Fitting an antibody Fv to a calcineurin-like phosphoesterase

A lysine projected from a strand of the target, placing a positive charge beside a largely hydrophobic patch. The target was a calcineurin-like phosphoesterase domain-containing protein from Chlamydiota, possibly represented here by a single domain. Every structure and outcome below was computed, and none was measured.

Target sequence: MDERLIENWNALIAPEDTVFFLGDFGLGTTDFLADLCVRLHGNKTGIRGNHDGTPAKMHKIGFSLVLESAFIKIGRHQVELVHIPSQPAPPHFQLHGHVHEKRPNKLVDRQLNLSVEVWDYKPVSEKTIVALLDRADPL

Starting Fv: VH: EVQLQESGAELVRPGTSVKMSCKAAGYTFTSYDIGWVKQRPGHGLEWIGDIDPKNGYTNYNEKFKGKATLTADTSSSTAYMQLSSLTSEDSALYYCARSGTPYFLELAYWGQGTLVTVSA VL: DIVMTQSPASLSASVGETVTITCRASENIRNSLTWYQQKQGKSPQLLVYNAGTLVEGVPSRFSGSGSGTQFSLKINSLQPEDFGSYYCQHLFTQHYTFGTGTKLEIK

Modelled complex:
Amino acid sequence: MDERLIENWNALIAPEDTVFFLGDFGLGTTDFLADLCVRLHGNKTGIRGNHDGTPAKMHKIGFSLVLESAFIKIGRHQVELVHIPSQPAPPHFQLHGHVHEKRPNKLVDRQLNLSVEVWDYKPVSEKTIVALLDRADPL
Amino acid sequence: EVQLQESGAELVRPGTSVKMSCKAAGYTFTSYDIGWVKQRPGHGLEWIGDIDPKNGYTNYNEKFKGKATLTADTSSSTAYMQLSSLTSEDSALYYCARSGTPYFLELAYWGQGTLVTVSA
Amino acid sequence: DIVMTQSPASLSASVGETVTITCRASENIRNSLTWYQQKQGKSPQLLVYNAGTLVEGVPSRFSGSGSGTQFSLKINSLQPEDFGSYYCQHLFTQHYTFGTGTKLEIK
């Protein structure tokens, strides 16, 4: 299982790419996860999930930046990155994890589920996200 | 390293326009947003807007819509701001600044500022 | 627009003291808060982003905290080079408003 994830990841992610994790990186010891993370391409920024442990543990695993949430720019859109989607849904775009296959891979109430389970166990590209956001908020 | 060189001071008359420049060096110009900030004595810092040089998209403070126009020339790695219909309230120091990363908007690298003086 | 109010507007302190500067947002801005330092006659410099993340190279005596509407910048063991003006700024949605500023003078 992990070997397939690594193969899918490195086929899509270049070593110089920036990758945002929206929590729940994986189960295992810090050393095991660190060995896994070294094999994955990209500079990793983590939004801490409810199963990820401390920021210090995540830094040891290989995340260069660890945050509880963040606002970032993707294309022309400013979006919030969180692990757990807000309730009620905010008036701004929100990208989240946590809910796995319980929400579709569609933008609903300005929230987008990026859990890998609904994206064929692959990371979602910036281009794909921008296309969804542009359609929802056209110029 | 990363450098933002702004154009020189401007002494201009009310009702005219001025265009200032921000020449970028030491990084890939199209990978980072350029923001513009106004500083009047006694008024602190005021965000004007930003531009994404890759696609030309701008985001303006509503207060500066119609006052400021942001552009970028990728061939010269230079961002520009034009201020129109100048009044004495436009007399200020104007900074350009680059975001710290392609995705976060905090202003990590700053030019030295362009002083604009509007006087009759 | 989200109004950003800093307090105190000015502050005098001795070298070695610990000082705290606050920034209040008129609306919930999550953790989307940035701190800048501006020394007299110089351009602003970024200190903290996302409320608590210290920029590389900034001394560890600086720390940011807070979320929602209430934020703080703390300077432990104040040094002579720390004097100047401090500004917060939100990067929540649209209209990235700066705070009113705090001038820190060293006794």

Binder residues are marked HC (heavy chain) or LC (light chain), and unmarked residues belong to the target. Numbering runs sequentially along each chain. In the starting model, HC Asp33 and HC Asp52 formed salt bridges with that lysine, Lys73, while HC Tyr103 and HC Phe104 covered Phe20 and Ile72. The light chain lay across Leu67, Ser69, Phe71 and Gln78. Each mutant was compared with the baseline, the best design so far.

The first mutant, LC Leu33 to Ala with LC Ala51 to Thr, ranked better and became the baseline. Neither position, in CDR-L1 and CDR-L2 respectively, held a steady target contact before or after. Nearby LC Asn50 gained a hydrogen bond to the Ser69 backbone, suggesting an indirect effect on loop shape.

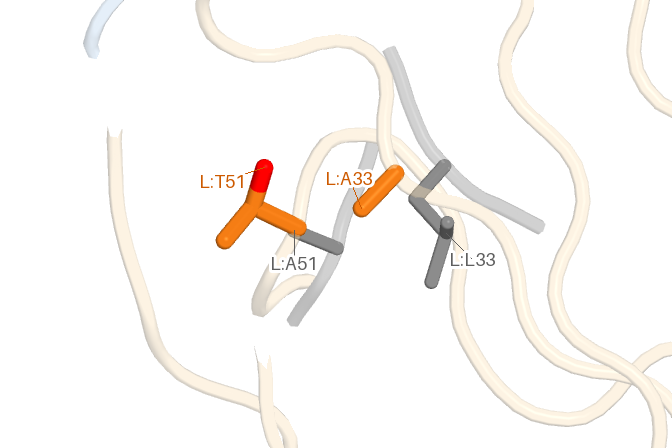
LC Leu33 to Ala and LC Ala51 to Thr, with old side chains gray and new ones orange; target residues, blue elsewhere, are too distant to appear. Each close-up shows one of several predicted models, with close polar atoms joined by dashes; the description keeps to bonds found in a majority of the models.

Changing LC Thr53 to Phe improved predicted binding and was kept. The threonine in CDR-L2 had touched only Leu67, whereas the ring also reached Leu65 and Val66, probably burying more of this nonpolar strand.

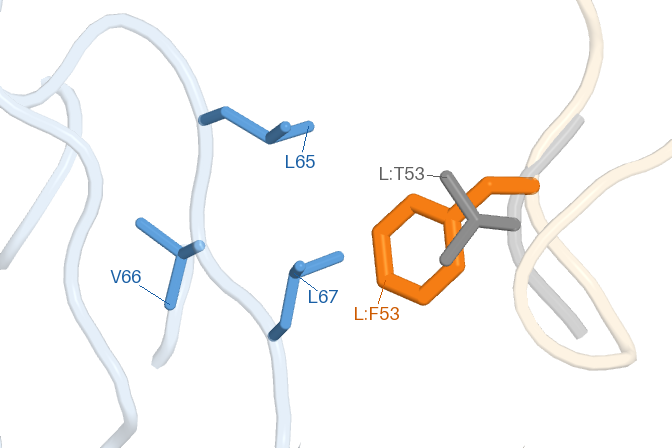
LC Thr53 to Phe beside target Leu65, Val66 and Leu67.

HC Tyr103 to Leu, in CDR-H3, ranked far worse and was dropped. Leucine retained Phe20, Ile72 and the main-chain hydrogen bond with Lys73, but no longer reached Thr18, and HC Asp52 lost its salt bridge. A shorter side chain apparently filled this site poorly.

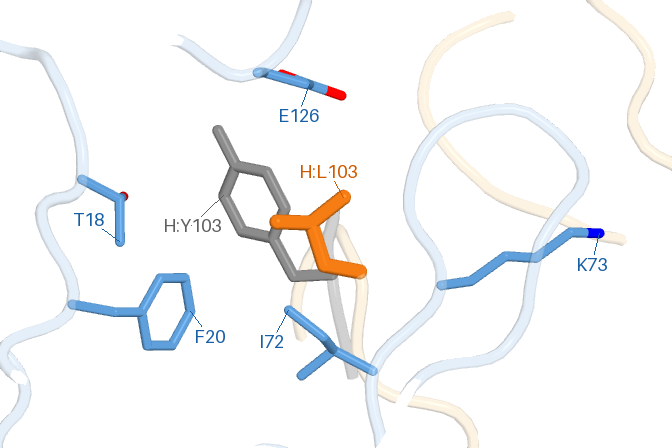
HC Tyr103 to Leu among target Thr18, Phe20, Ile72, Lys73 and Glu126.

A mutant combining HC Asp52 to Gln, HC Phe104 to Ile, HC Leu105 to Tyr and LC Phe53 to Trp was predicted to bind more weakly and was set aside. The glutamine bonded to the Gly75 backbone, and both original salt bridges to Lys73 disappeared, although HC Asp50 supplied another. Isoleucine only grazed the hydrophobic patch where phenylalanine had rested. These losses may have outweighed the tyrosine's contact with Lys73 and the tryptophan's with Pro55.

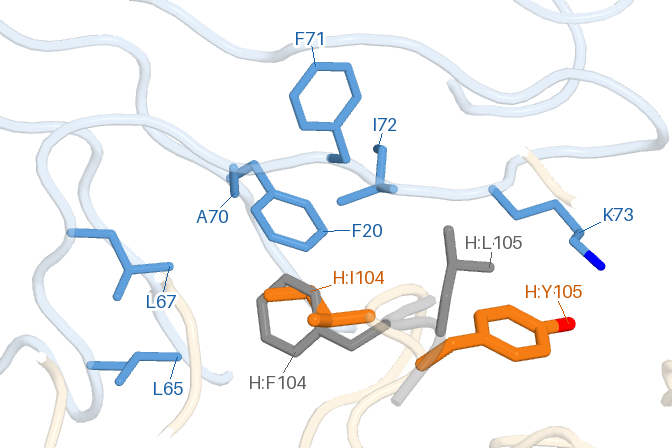
HC Phe104 to Ile and HC Leu105 to Tyr near target Phe20, Leu65, Leu67, Ile72 and Lys73.

Together, HC Thr101 to Asn, LC Leu91 to Phe, LC Gln94 to Arg and LC His95 to Gln gave a new baseline, predicted to bind more tightly. In CDR-L3, LC Gln94 had only brushed Gln78; the longer arginine lay against it and donated a hydrogen bond to the Arg76 backbone. LC position 91 kept its main-chain bond to Gln78, and the other two made no lasting contact. Elsewhere, HC Leu105 reached Phe71 and LC Arg30 bonded to Ser86. The arginine was a plausible contributor, but was not tested alone.

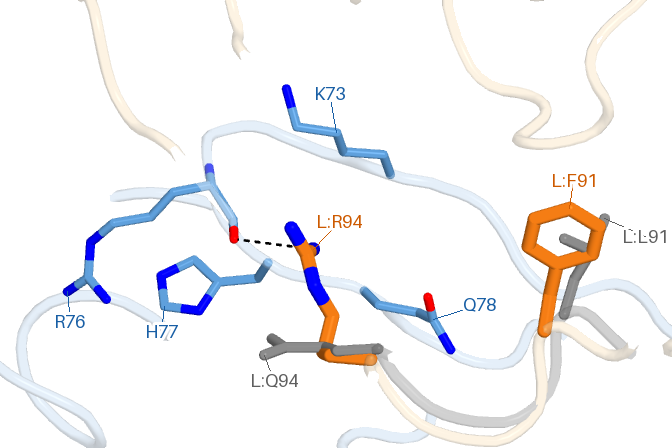
LC Gln94 to Arg and LC Leu91 to Phe with target Arg76, His77 and Gln78.

Pairing HC Asp33 to Leu with LC Asn50 to Phe reduced predicted binding, so the baseline stood. The leucine in CDR-H1 still touched Lys73 but could not pair with its charge. The phenylalanine kept Leu67 and added Ala70, at the cost of the hydrogen bond to the Ser69 backbone. Either polar loss could have mattered.

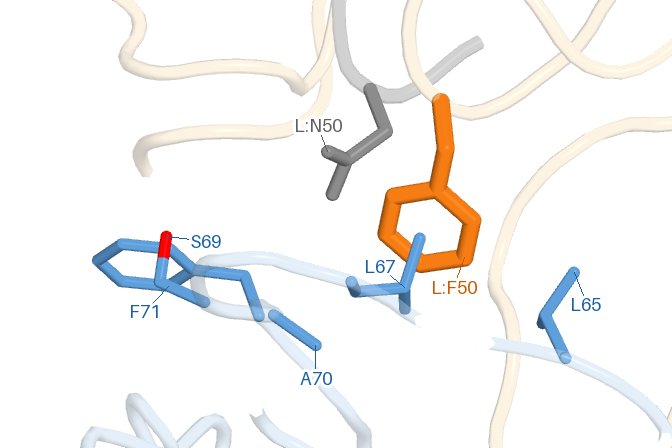
LC Asn50 to Phe beside target Leu67, Ser69 and Ala70.

The mutant carrying LC Ser32 to Tyr, LC Tyr49 to Ala, LC Asn50 to Asp and LC Phe92 to Leu ranked far worse and was discarded. The new tyrosine bonded to Ser69 and Glu80, but the aspartate lost the bond to the Ser69 backbone, and the leucine gave up His92 and a main-chain bond to Gln78. The framework alanine removed a marginal contact with Leu65. Gains at one position evidently did not rescue the set.

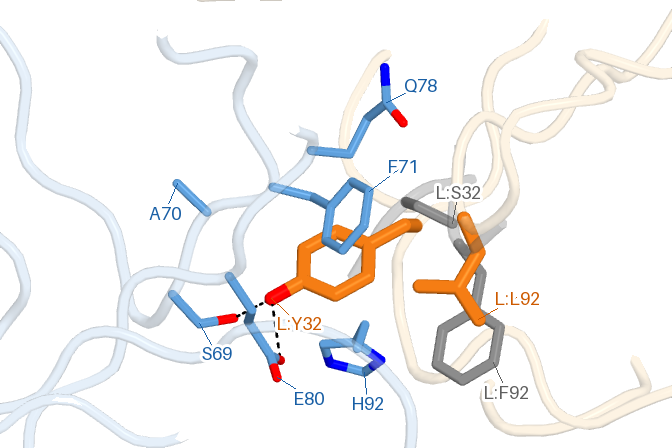
LC Ser32 to Tyr and LC Phe92 to Leu around target Ser69, Phe71, Gln78, Glu80 and His92.

With HC Asp33 to Glu, HC Tyr57 to Trp, LC Asn50 to Phe and LC Phe91 to Met, predicted binding was greatly reduced, and none was retained. Glutamate preserved the Lys73 salt bridge, and methionine the main-chain bond to Gln78. The tryptophan, however, lost Leu139, and LC position 50 again lost its bond to Ser69. The contacts did not fully explain so large a drop.

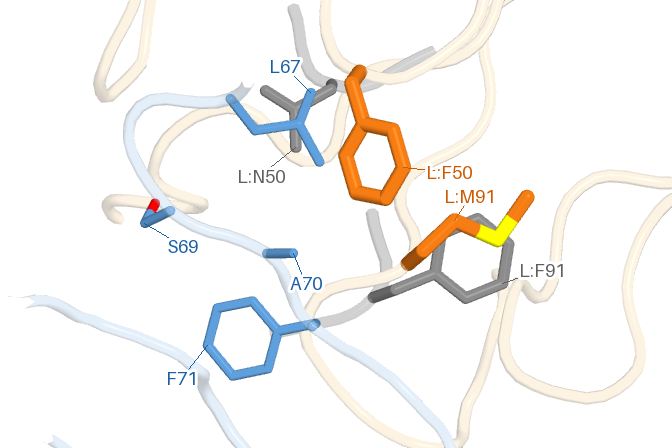
LC Asn50 to Phe and LC Phe91 to Met with target Leu67, Ser69, Ala70 and Phe71.

HC Leu105 to Tyr with LC Asn31 to Leu left predicted binding essentially unchanged, and the baseline stayed. The tyrosine added contacts with Ile72 and Lys73, including a hydrogen bond to the Ile72 backbone, while the leucine exchanged a bond to Ser69 for contact with Glu68. Light-chain bonds to Ser86 and Gln78 were also lost, so gains and losses perhaps cancelled.

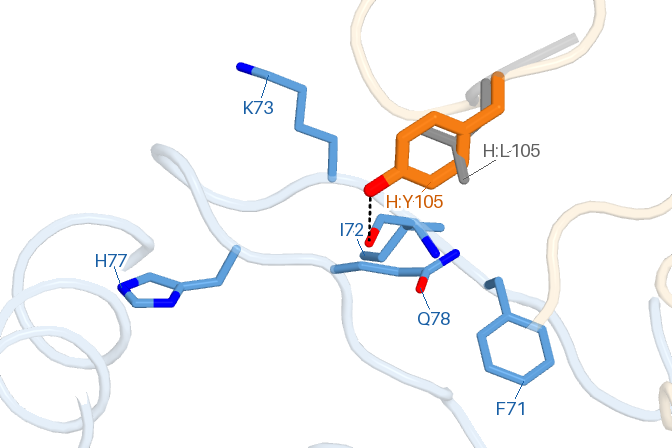
HC Leu105 to Tyr beside target Phe71, Ile72, Lys73 and Gln78.

Combining HC Asp52 to Leu with LC Ser32 to Asn gave a mutant that ranked worse and was not kept. The leucine in CDR-H2 found no stable contact to replace the Lys73 salt bridge. The asparagine touched Phe71 as serine had, but HC Leu105 and LC Arg30 both left that ring.

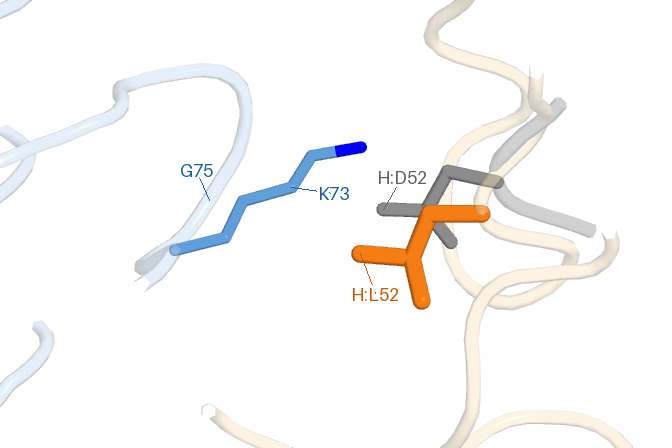
HC Asp52 to Leu near target Lys73 and Gly75.

On its own, LC Ser32 to Asp was predicted to bind more weakly and was rejected. The aspartate still met Phe71, yet HC Leu105 and LC Arg30 again withdrew. Every mutant with a larger residue here had separated LC Arg30 from Phe71, suggesting that the small serine left room for its neighbors.

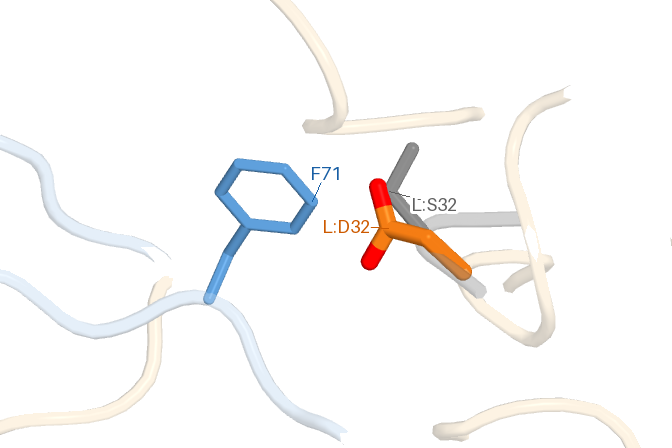
LC Ser32 to Asp against target Phe71.

Mutating HC Tyr103 to Val reduced predicted binding, so tyrosine remained. Valine kept Phe20, Ile72 and the main-chain bond to Lys73, but lost Thr18 and both the packing and the hydrogen bond with Glu126. As with leucine, hydrophobicity alone seemed no substitute for tyrosine's reach.

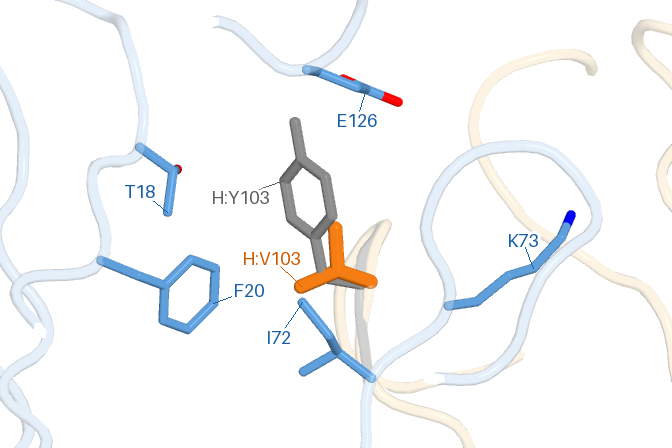
HC Tyr103 to Val among target Thr18, Phe20, Ile72, Lys73 and Glu126.

HC Tyr57 to Trp with LC Tyr49 to Trp ranked about level with the baseline and was not adopted. The HC tryptophan held Arg76 but lost Leu139, while the LC tryptophan turned a glancing contact with Leu65 into packing against Leu65 and Leu67. The larger rings brought no apparent net gain.

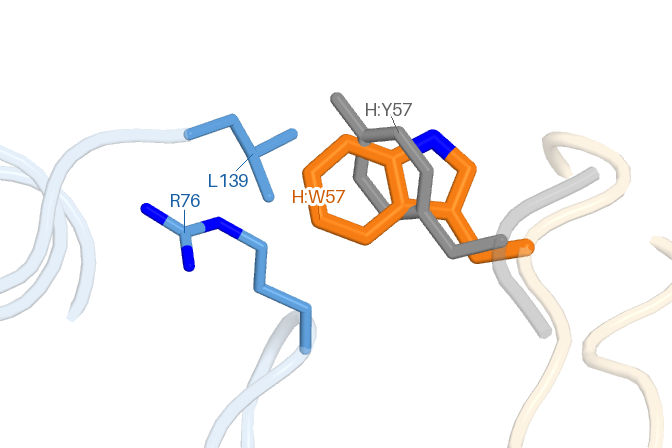
HC Tyr57 to Trp with target Arg76 and Leu139.

After HC Asp33 to Gln, predicted binding was about the same, and the baseline was retained. Glutamine lay against Lys73 without a salt bridge, and LC Phe92 lost its bond to Gln78. This charge therefore appeared dispensable, which cast suspicion on LC Asn50 to Phe in its earlier pairing with HC Asp33 to Leu.

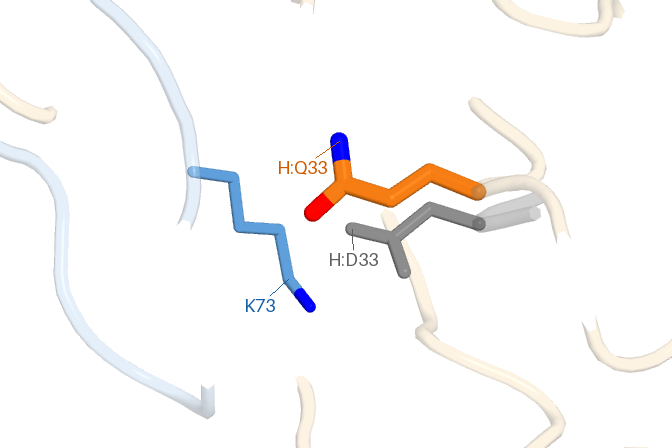
HC Asp33 to Gln beside target Lys73.

The best design thus carried HC Thr101 to Asn and, on LC, Leu33 to Ala, Ala51 to Thr, Thr53 to Phe, Leu91 to Phe, Gln94 to Arg and His95 to Gln. It ranked far better than the start, and its interface was predicted with moderate confidence.

Final Fv: VH: EVQLQESGAELVRPGTSVKMSCKAAGYTFTSYDIGWVKQRPGHGLEWIGDIDPKNGYTNYNEKFKGKATLTADTSSSTAYMQLSSLTSEDSALYYCARSGNPYFLELAYWGQGTLVTVSA VL: DIVMTQSPASLSASVGETVTITCRASENIRNSATWYQQKQGKSPQLLVYNTGFLVEGVPSRFSGSGSGTQFSLKINSLQPEDFGSYYCQHFFTRQYTFGTGTKLEIK

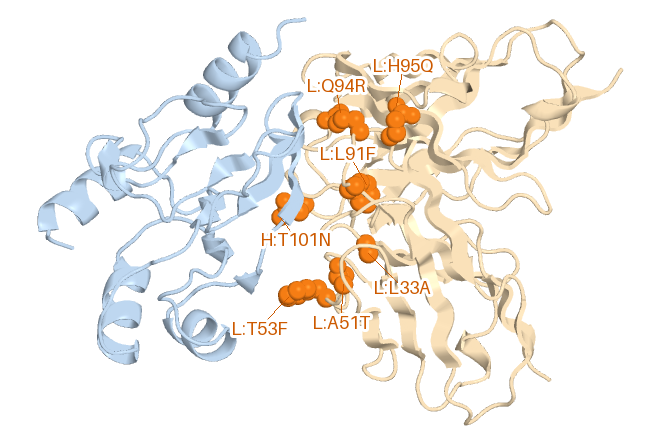
The final complex, with the target pale blue, the binder pale orange and side chains that differ from the start as orange spheres.

Overall, the predictions favored aromatic rings on the target's hydrophobic strands: HC Tyr103 spanning Thr18, Phe20, Ile72 and Glu126, LC Phe53 on Leu65 and Leu67, and probably HC Phe104. Beside Phe71 they preferred the small LC Ser32. Less certainly, since the mutations came in groups, they favored an acid at HC position 52 for Lys73, LC Asn50 and LC Arg94 for the backbones of Ser69 and Arg76, and LC Phe92 against Phe71 and His92. They argued against shortening HC Tyr103, crowding Phe71 from LC position 32, and placing hydrophobic side chains at HC position 52 or LC position 50.